Substitutions in a minibinder against a Pyrobaculum PaRep2b domain-containing protein

Target sequence: MVKVIGGGAEFDVDRGGKKLLRIKITAEVDGVKSDYTITYGRYGTNAALGFAVARADAPGGREADAERFAAVIKAIRGEEPRIRRKSEGAIELVYGRGHLDGFKRFAELADAIEKWLEETSSR

Starting binder, 68 residues: NEEEKERKRKEIKEEYKKILEKYKGKITEEQKKDLENFGENLFASDRKLSNEDIPDLYEYVVEEIMSQ

The predicted pose of the binder on its target:
């Protein structure tokens, strides 16, 4: 069972100067309360990719963390991520522009998402 | 290092060419610019990329661009 408790957004800049948007969701999944962060980069007018990495130190390890993460975002947006299982054992979740547009329905996130899209549109 | 950067640049260029050929006549100039921007941003990023990451990420972004 997924219970969304809260959410927020932050701006950041990577080492190459790319403007990033971090979407943070606080939620409880099957009694496990945690923060879940997707970091978005902009790659074109209609292209944005958001990334999250499953945490090895979460309850149940990377597999359980990835499952809870995906469940939280599905409860909010209703769509699954693309899951990438890397050769070193890491699990990465990938989200697209459609998920980002879905987050705009939430007042806590909408202004930051719109501002980020406007600030990155000149690229 | 320089060898890694050159491998990344070459692989990005090759994947871009494959996509342009696959969608020849089906891709707008705006969508082509989106793909070019993706490649430039991917090269410039400090995101660590394995050999399999580049085609995988292009597949995802193509789905995003073409689903509009």
């Amino acid at each position: 069972m997924v219970k969304v408790i809260g959410g927020g957004a932050e701006f950041d800049v990577d080492r190459g100067g790319k403007k990033l948007l971090r979407i943070k969701i606080t939620a409880e999944v099957d009694g496990v309360k945690s923060d879940y962060t997707i970091t978005y980069g902009r790659y074109g007018t209609n292209a944005a990719l958001g990334f999250a990495v499953a945490r090895a130190d979460a309850p149940g390890g990377r597999e359980a963390d990835a499952e809870r993460f995906a469940a939280v975002i599905k409860a909010i947006r209703g769509e699954e991520p693309r899951i990438r299982r890397k050769s070193e054992g890491a699990i990465e979740l990938v989200y697209g522009r459609g998920h980002l547009d879905g987050f705009k329905r939430f007042a806590e996130l909408a202004d930051a998402i719109e501002k980020w899209l406007e600030e990155t549109s000149s690229r | 290092n320089e060898e890694e950067k050159e491998r990344k640049r070459k692989e990005i260029k090759e994947e871009y060419k494959k996509i342009l050929e696959k969608y020849k006549g089906k891709i707008t100039e705006e969508q082509k610019k989106d793909l070019e921007n993706f490649g430039e941003n991917l090269f410039a990023s400090d995101r660590k990329l394995s050999n399999e990451d580049i085609p995988d990420l292009y597949e995802y972004v193509v789905e995003e661009i073409m689903s509009q």

The site was a patch of target strands carrying L49, F51, R82, R84, E92 and V94, bordered by the Y43–A47 loop and the G96–H99 segment. The binder faced it with its second and third helices and the loop between them. All structures and outcomes here were computed, and none was tested at the bench. Each mutant was made from the current lead, initially the starting binder, and compared with it.

1. After E36K, predicted affinity was about level with the current lead, which was retained. Neither side chain at this helix 2 position made steady contact with the target, probably why the charge reversal mattered little.

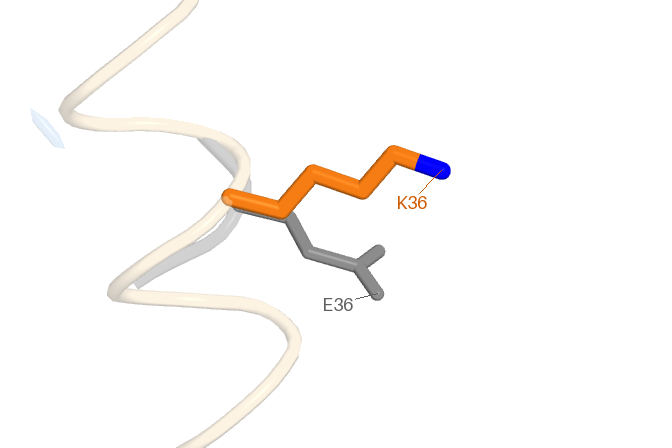
E36K, with no target residue near enough to draw; close-ups show old side chains in gray, new ones in orange and target residues in blue. The close-ups each come from a single predicted structure, whose polar contacts are dashed; some don't hold up in repeat predictions, and the text doesn't count them.

2. When D53Q was applied, modelled binding weakened, and the mutant was dropped. In helix 3, D53 had rested against target R84 and formed a salt bridge with it. The mutant could not be placed reliably, but neutral glutamine would forfeit that charge pairing.

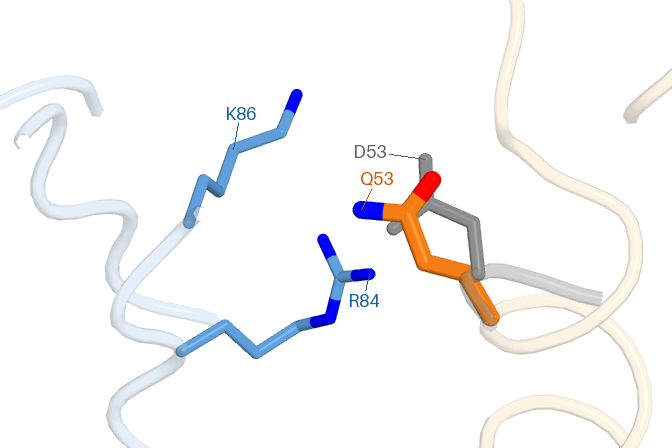
D53Q overlaid on the earlier pose, with target R84 and K86.

3. According to the prediction, N41G decreased binding and was not kept. N41, in helix 2, had packed against target Y43, and the mutant's binding geometry was uncertain. Glycine removes the side chain and tends to destabilize helices, either of which could have contributed.

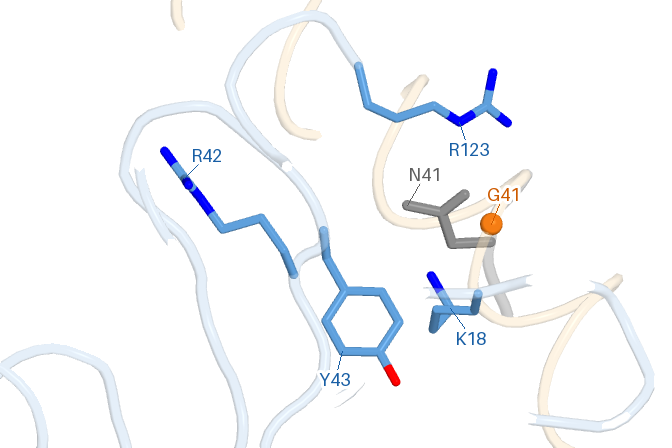
N41G overlaid on the earlier pose, with target K18, R42, Y43 and R123.

4. After E59Y, the binder showed a predicted loss in affinity and was set aside. E59, in helix 3, had only grazed target R82, and no dependable pose emerged for tyrosine. So faint a contact explained little, though negative charge near that arginine may have helped.

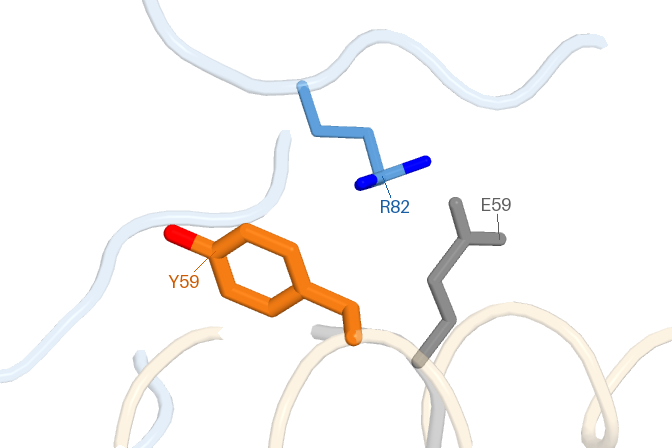
E59Y overlaid on the earlier pose, with target R82.

5. With E30S, binding was expected to stay about the same, and the current lead stood. Neither residue engaged the target steadily from this spot in helix 2. Elsewhere, binder Y60 gained packing on target R84 and lost it on Y95, among other shifts with no evident net effect.

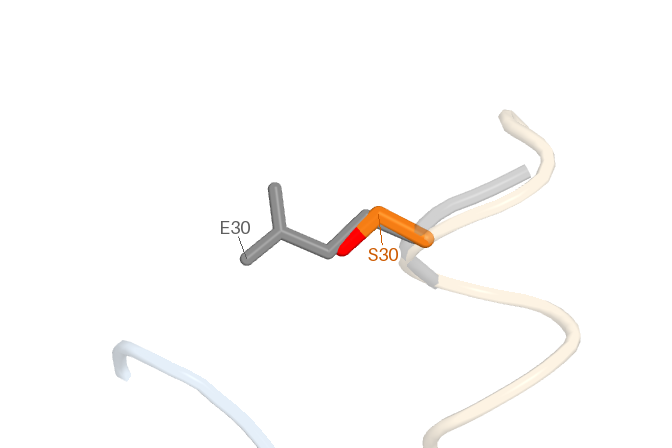
E30S, with the old binder overlaid on the new pose and no target residue near enough to draw.

6. In the model, R47M reduced binding and was discarded. R47, in the binder's loop, had packed on target F51 and formed a salt bridge with E92, despite lying near the like charge of R84. The mutant's placement was unreliable, but losing the bridge plausibly outweighed any relief from repulsion.

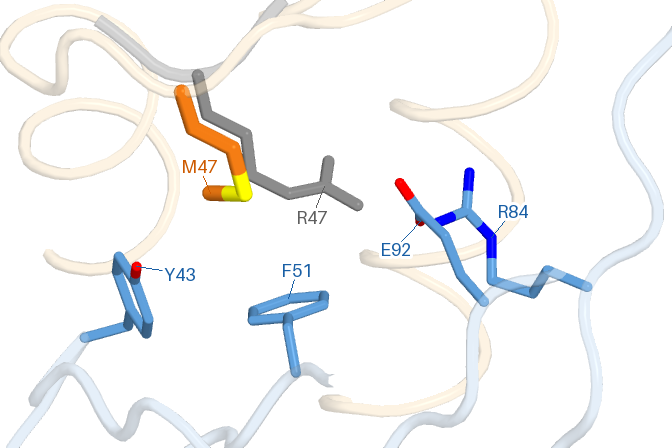
R47M, with target Y43, F51, R84 and E92.

7. After F38V, predicted affinity rose, and the mutant became the current lead. In helix 2, F38 had packed on target Y43 and L49, with a backbone hydrogen bond to Y43. Valine packed on target Y43 and A47 instead. Binder L42 now reached target Y43, binder L57 reached target V94, and binder R47 no longer sat close to target R84. The smaller side chain may have let both helices settle better, although binder K48 now approached the like charge of target R15.

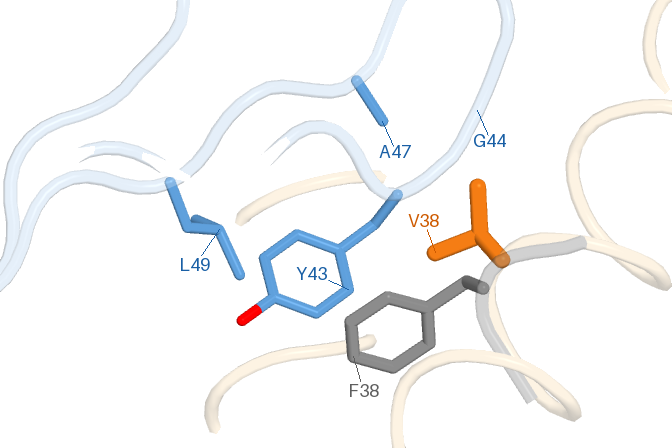
F38V, with target Y43, G44, A47 and L49.

8. When R47I was applied, computed binding weakened, so arginine stayed. Isoleucine preserved the packing on target F51 but lost the salt bridge to E92, and binder E64 stopped packing on target R97. Hydrophobic contact alone appeared insufficient at this loop position.

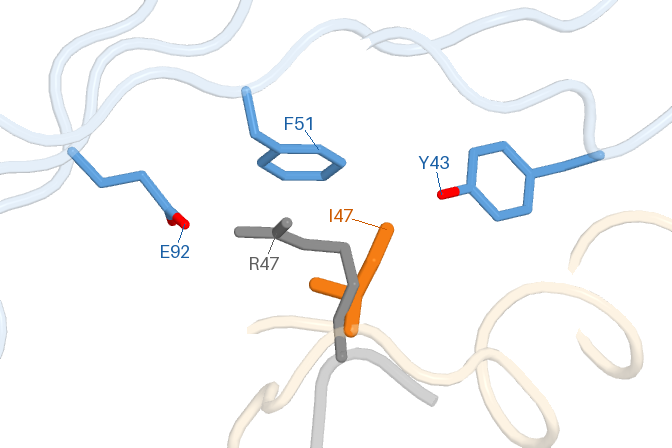
R47I, with target Y43, F51 and E92.

9. According to the model, Y60V decreased binding and was not kept. From helix 3, Y60 had packed on target L49, R82, V94, Y95 and G96 and hydrogen-bonded to the G96 backbone. Valine reached only target L49. The binder shifted, gaining contacts through helix 2 but losing the salt bridge from its D56 to target R82. Valine was probably too short to fill the ring's place.

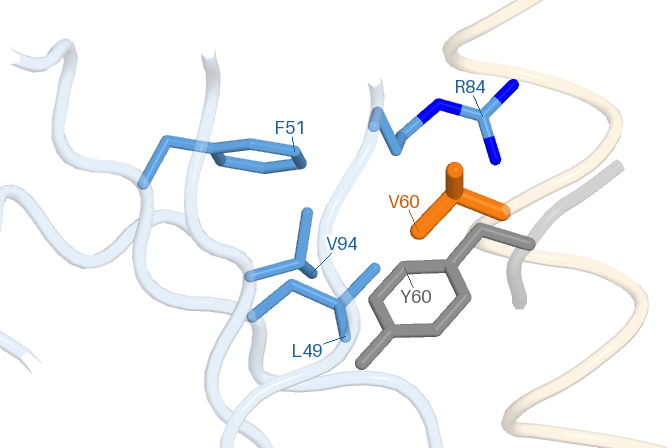
Y60V, with the old binder overlaid on the new pose, and target L49, F51, R84 and V94.

10. After L49R, predicted affinity fell sharply, and the mutant was dropped. The binder's L49, a loop residue, had made no steady target contact, and the mutant could not be positioned with confidence, so contacts gave no explanation. Arginine might have disturbed the loop's own packing or repelled target R84 and K86.

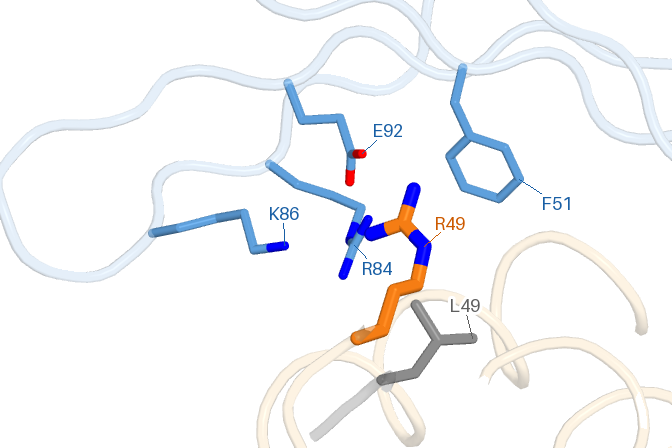
Binder L49R overlaid on the earlier pose, with target F51, R84, K86 and E92.

11. With V38A, binding was expected to weaken, and valine was retained. Valine had packed on target Y43 and A47, whereas alanine only brushed Y43. The pose moved, separating binder L57 from target V94 and breaking the salt bridge between binder D56 and target R82. Taken with F38V, this suggested that a medium-sized side chain fitted best.

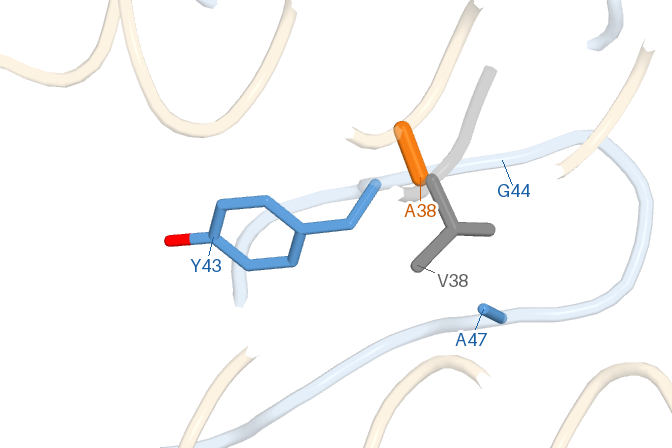
V38A, with target Y43, G44 and A47.

12. In the prediction, D34E increased binding, and it joined F38V in the current lead. From helix 2, aspartate had made only glancing contact with target T45 and N46. Glutamate packed on target G44 and T45 and hydrogen-bonded to the backbone of T45, N46 and A47. One extra methylene apparently brought the carboxylate within reach of the loop's backbone amides.

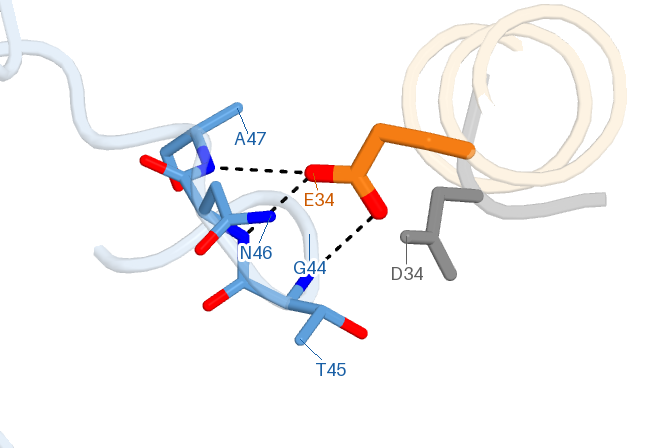
D34E, with target G44, T45, N46 and A47.

13. After Y60F, the binder showed a predicted loss in affinity, so tyrosine stayed. Phenylalanine packed on the same target residues but lacked the hydrogen bond to the G96 backbone. This pointed to a role for the hydroxyl, although binder D46 also lost a hydrogen bond to the backbone of target G16.

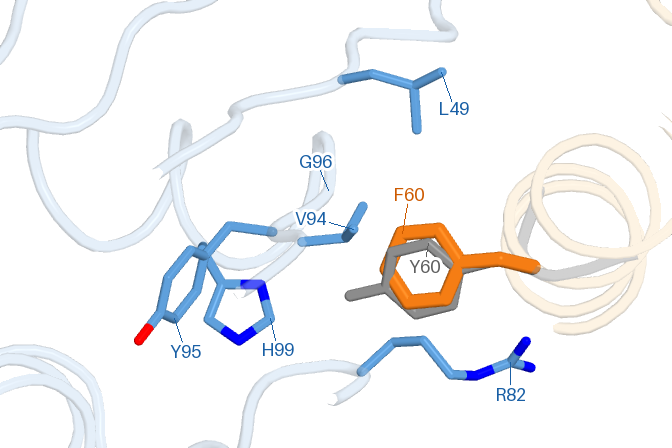
Y60F, with target L49, R82, V94, Y95, G96 and H99.

14. When N37W was applied, modelled binding weakened, and the mutant was set aside. N37, in helix 2, had lightly touched target Y43, G44 and T45, while tryptophan skimmed only Y43. Binder E34 added contacts with target N46, so the loss was not clearly explained, but the large ring found little to pack against.

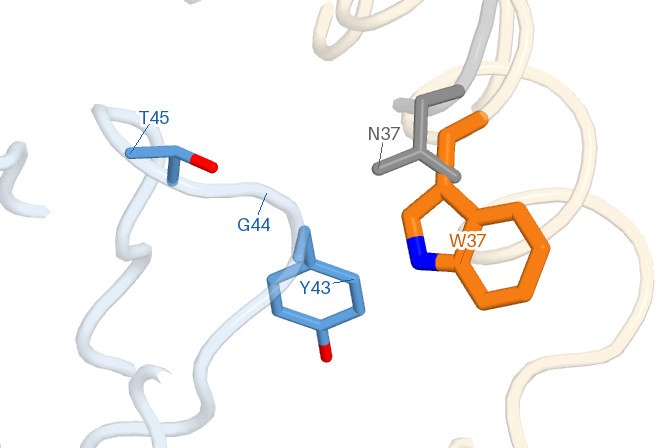
N37W, with target Y43, G44 and T45.

15. According to the model, R47M decreased binding on this later background too, and was discarded. Methionine packed on target L20 and F51 but could not replace the salt bridge to E92. Binder E34 also traded several contacts with the target loop for new ones at N46. Every uncharged replacement tried at binder position 47 had fared worse, suggesting that the charge mattered.

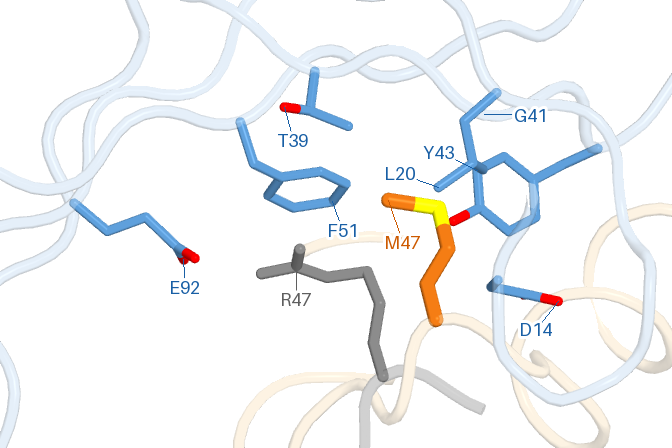
R47M, with target D14, L20, T39, G41, Y43, F51 and E92.

16. After K48D, predicted affinity dropped steeply, and lysine was retained. K48, in the binder's loop, had sat near the like charge of target R15, but aspartate formed no steady contact with it or any other target residue. Binder E34 lost its hydrogen bond to the backbone of target A47. These changes hardly accounted for so large a loss.

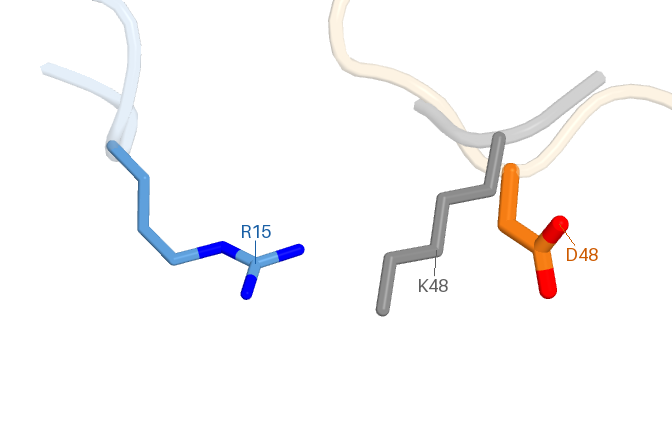
K48D, with target R15.

17. With N37K, binding was expected to strengthen, and the mutant became the current lead. Lysine replaced asparagine's faint contacts along the target loop with a hydrogen bond to T45. A long, flexible donor seemed to suit this polar edge better than either short asparagine or bulky tryptophan.

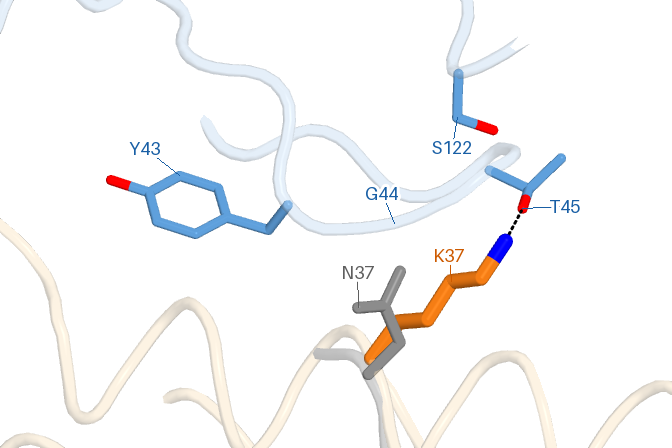
N37K, with target Y43, G44, T45 and S122.

The best design overall was D34E+N37K+F38V. It was predicted to bind far better than the starting binder, and its interface was modelled with confidence.

Final binder: NEEEKERKRKEIKEEYKKILEKYKGKITEEQKKELEKVGENLFASDRKLSNEDIPDLYEYVVEEIMSQ

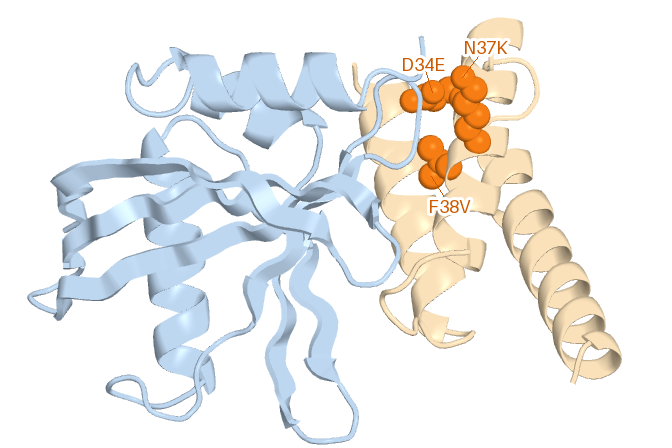
The final complex, with the target in pale blue, the binder in pale orange and the substituted side chains as orange spheres.

Along the target's Y43–A47 loop, the predictions favored glutamate at binder position 34 to reach the backbone, lysine at 37 to bond with T45, and a medium-sized valine at 38, with binder N41 and L42 against target Y43. Across the strands, they favored tyrosine at binder position 60, for both its ring and its hydroxyl, and arginine at 47, to cover target F51 and pair with E92. Binder D53, D56 and E63 supplied negative charge to the target's R82, R84 and K86 patch, though only D53 was varied. Binder L57, V61 and E64, also untested, added contacts around target L49, F51, V94 and R97.

The predictions disfavored neutralizing binder positions 47 or 53, shortening 60, or introducing tryptophan at 37, alanine at 38, glycine at 41 or tyrosine at 59. The steepest predicted losses came from K48D and L49R in the binder's loop, so those residues were best left alone despite making little direct contact with the target.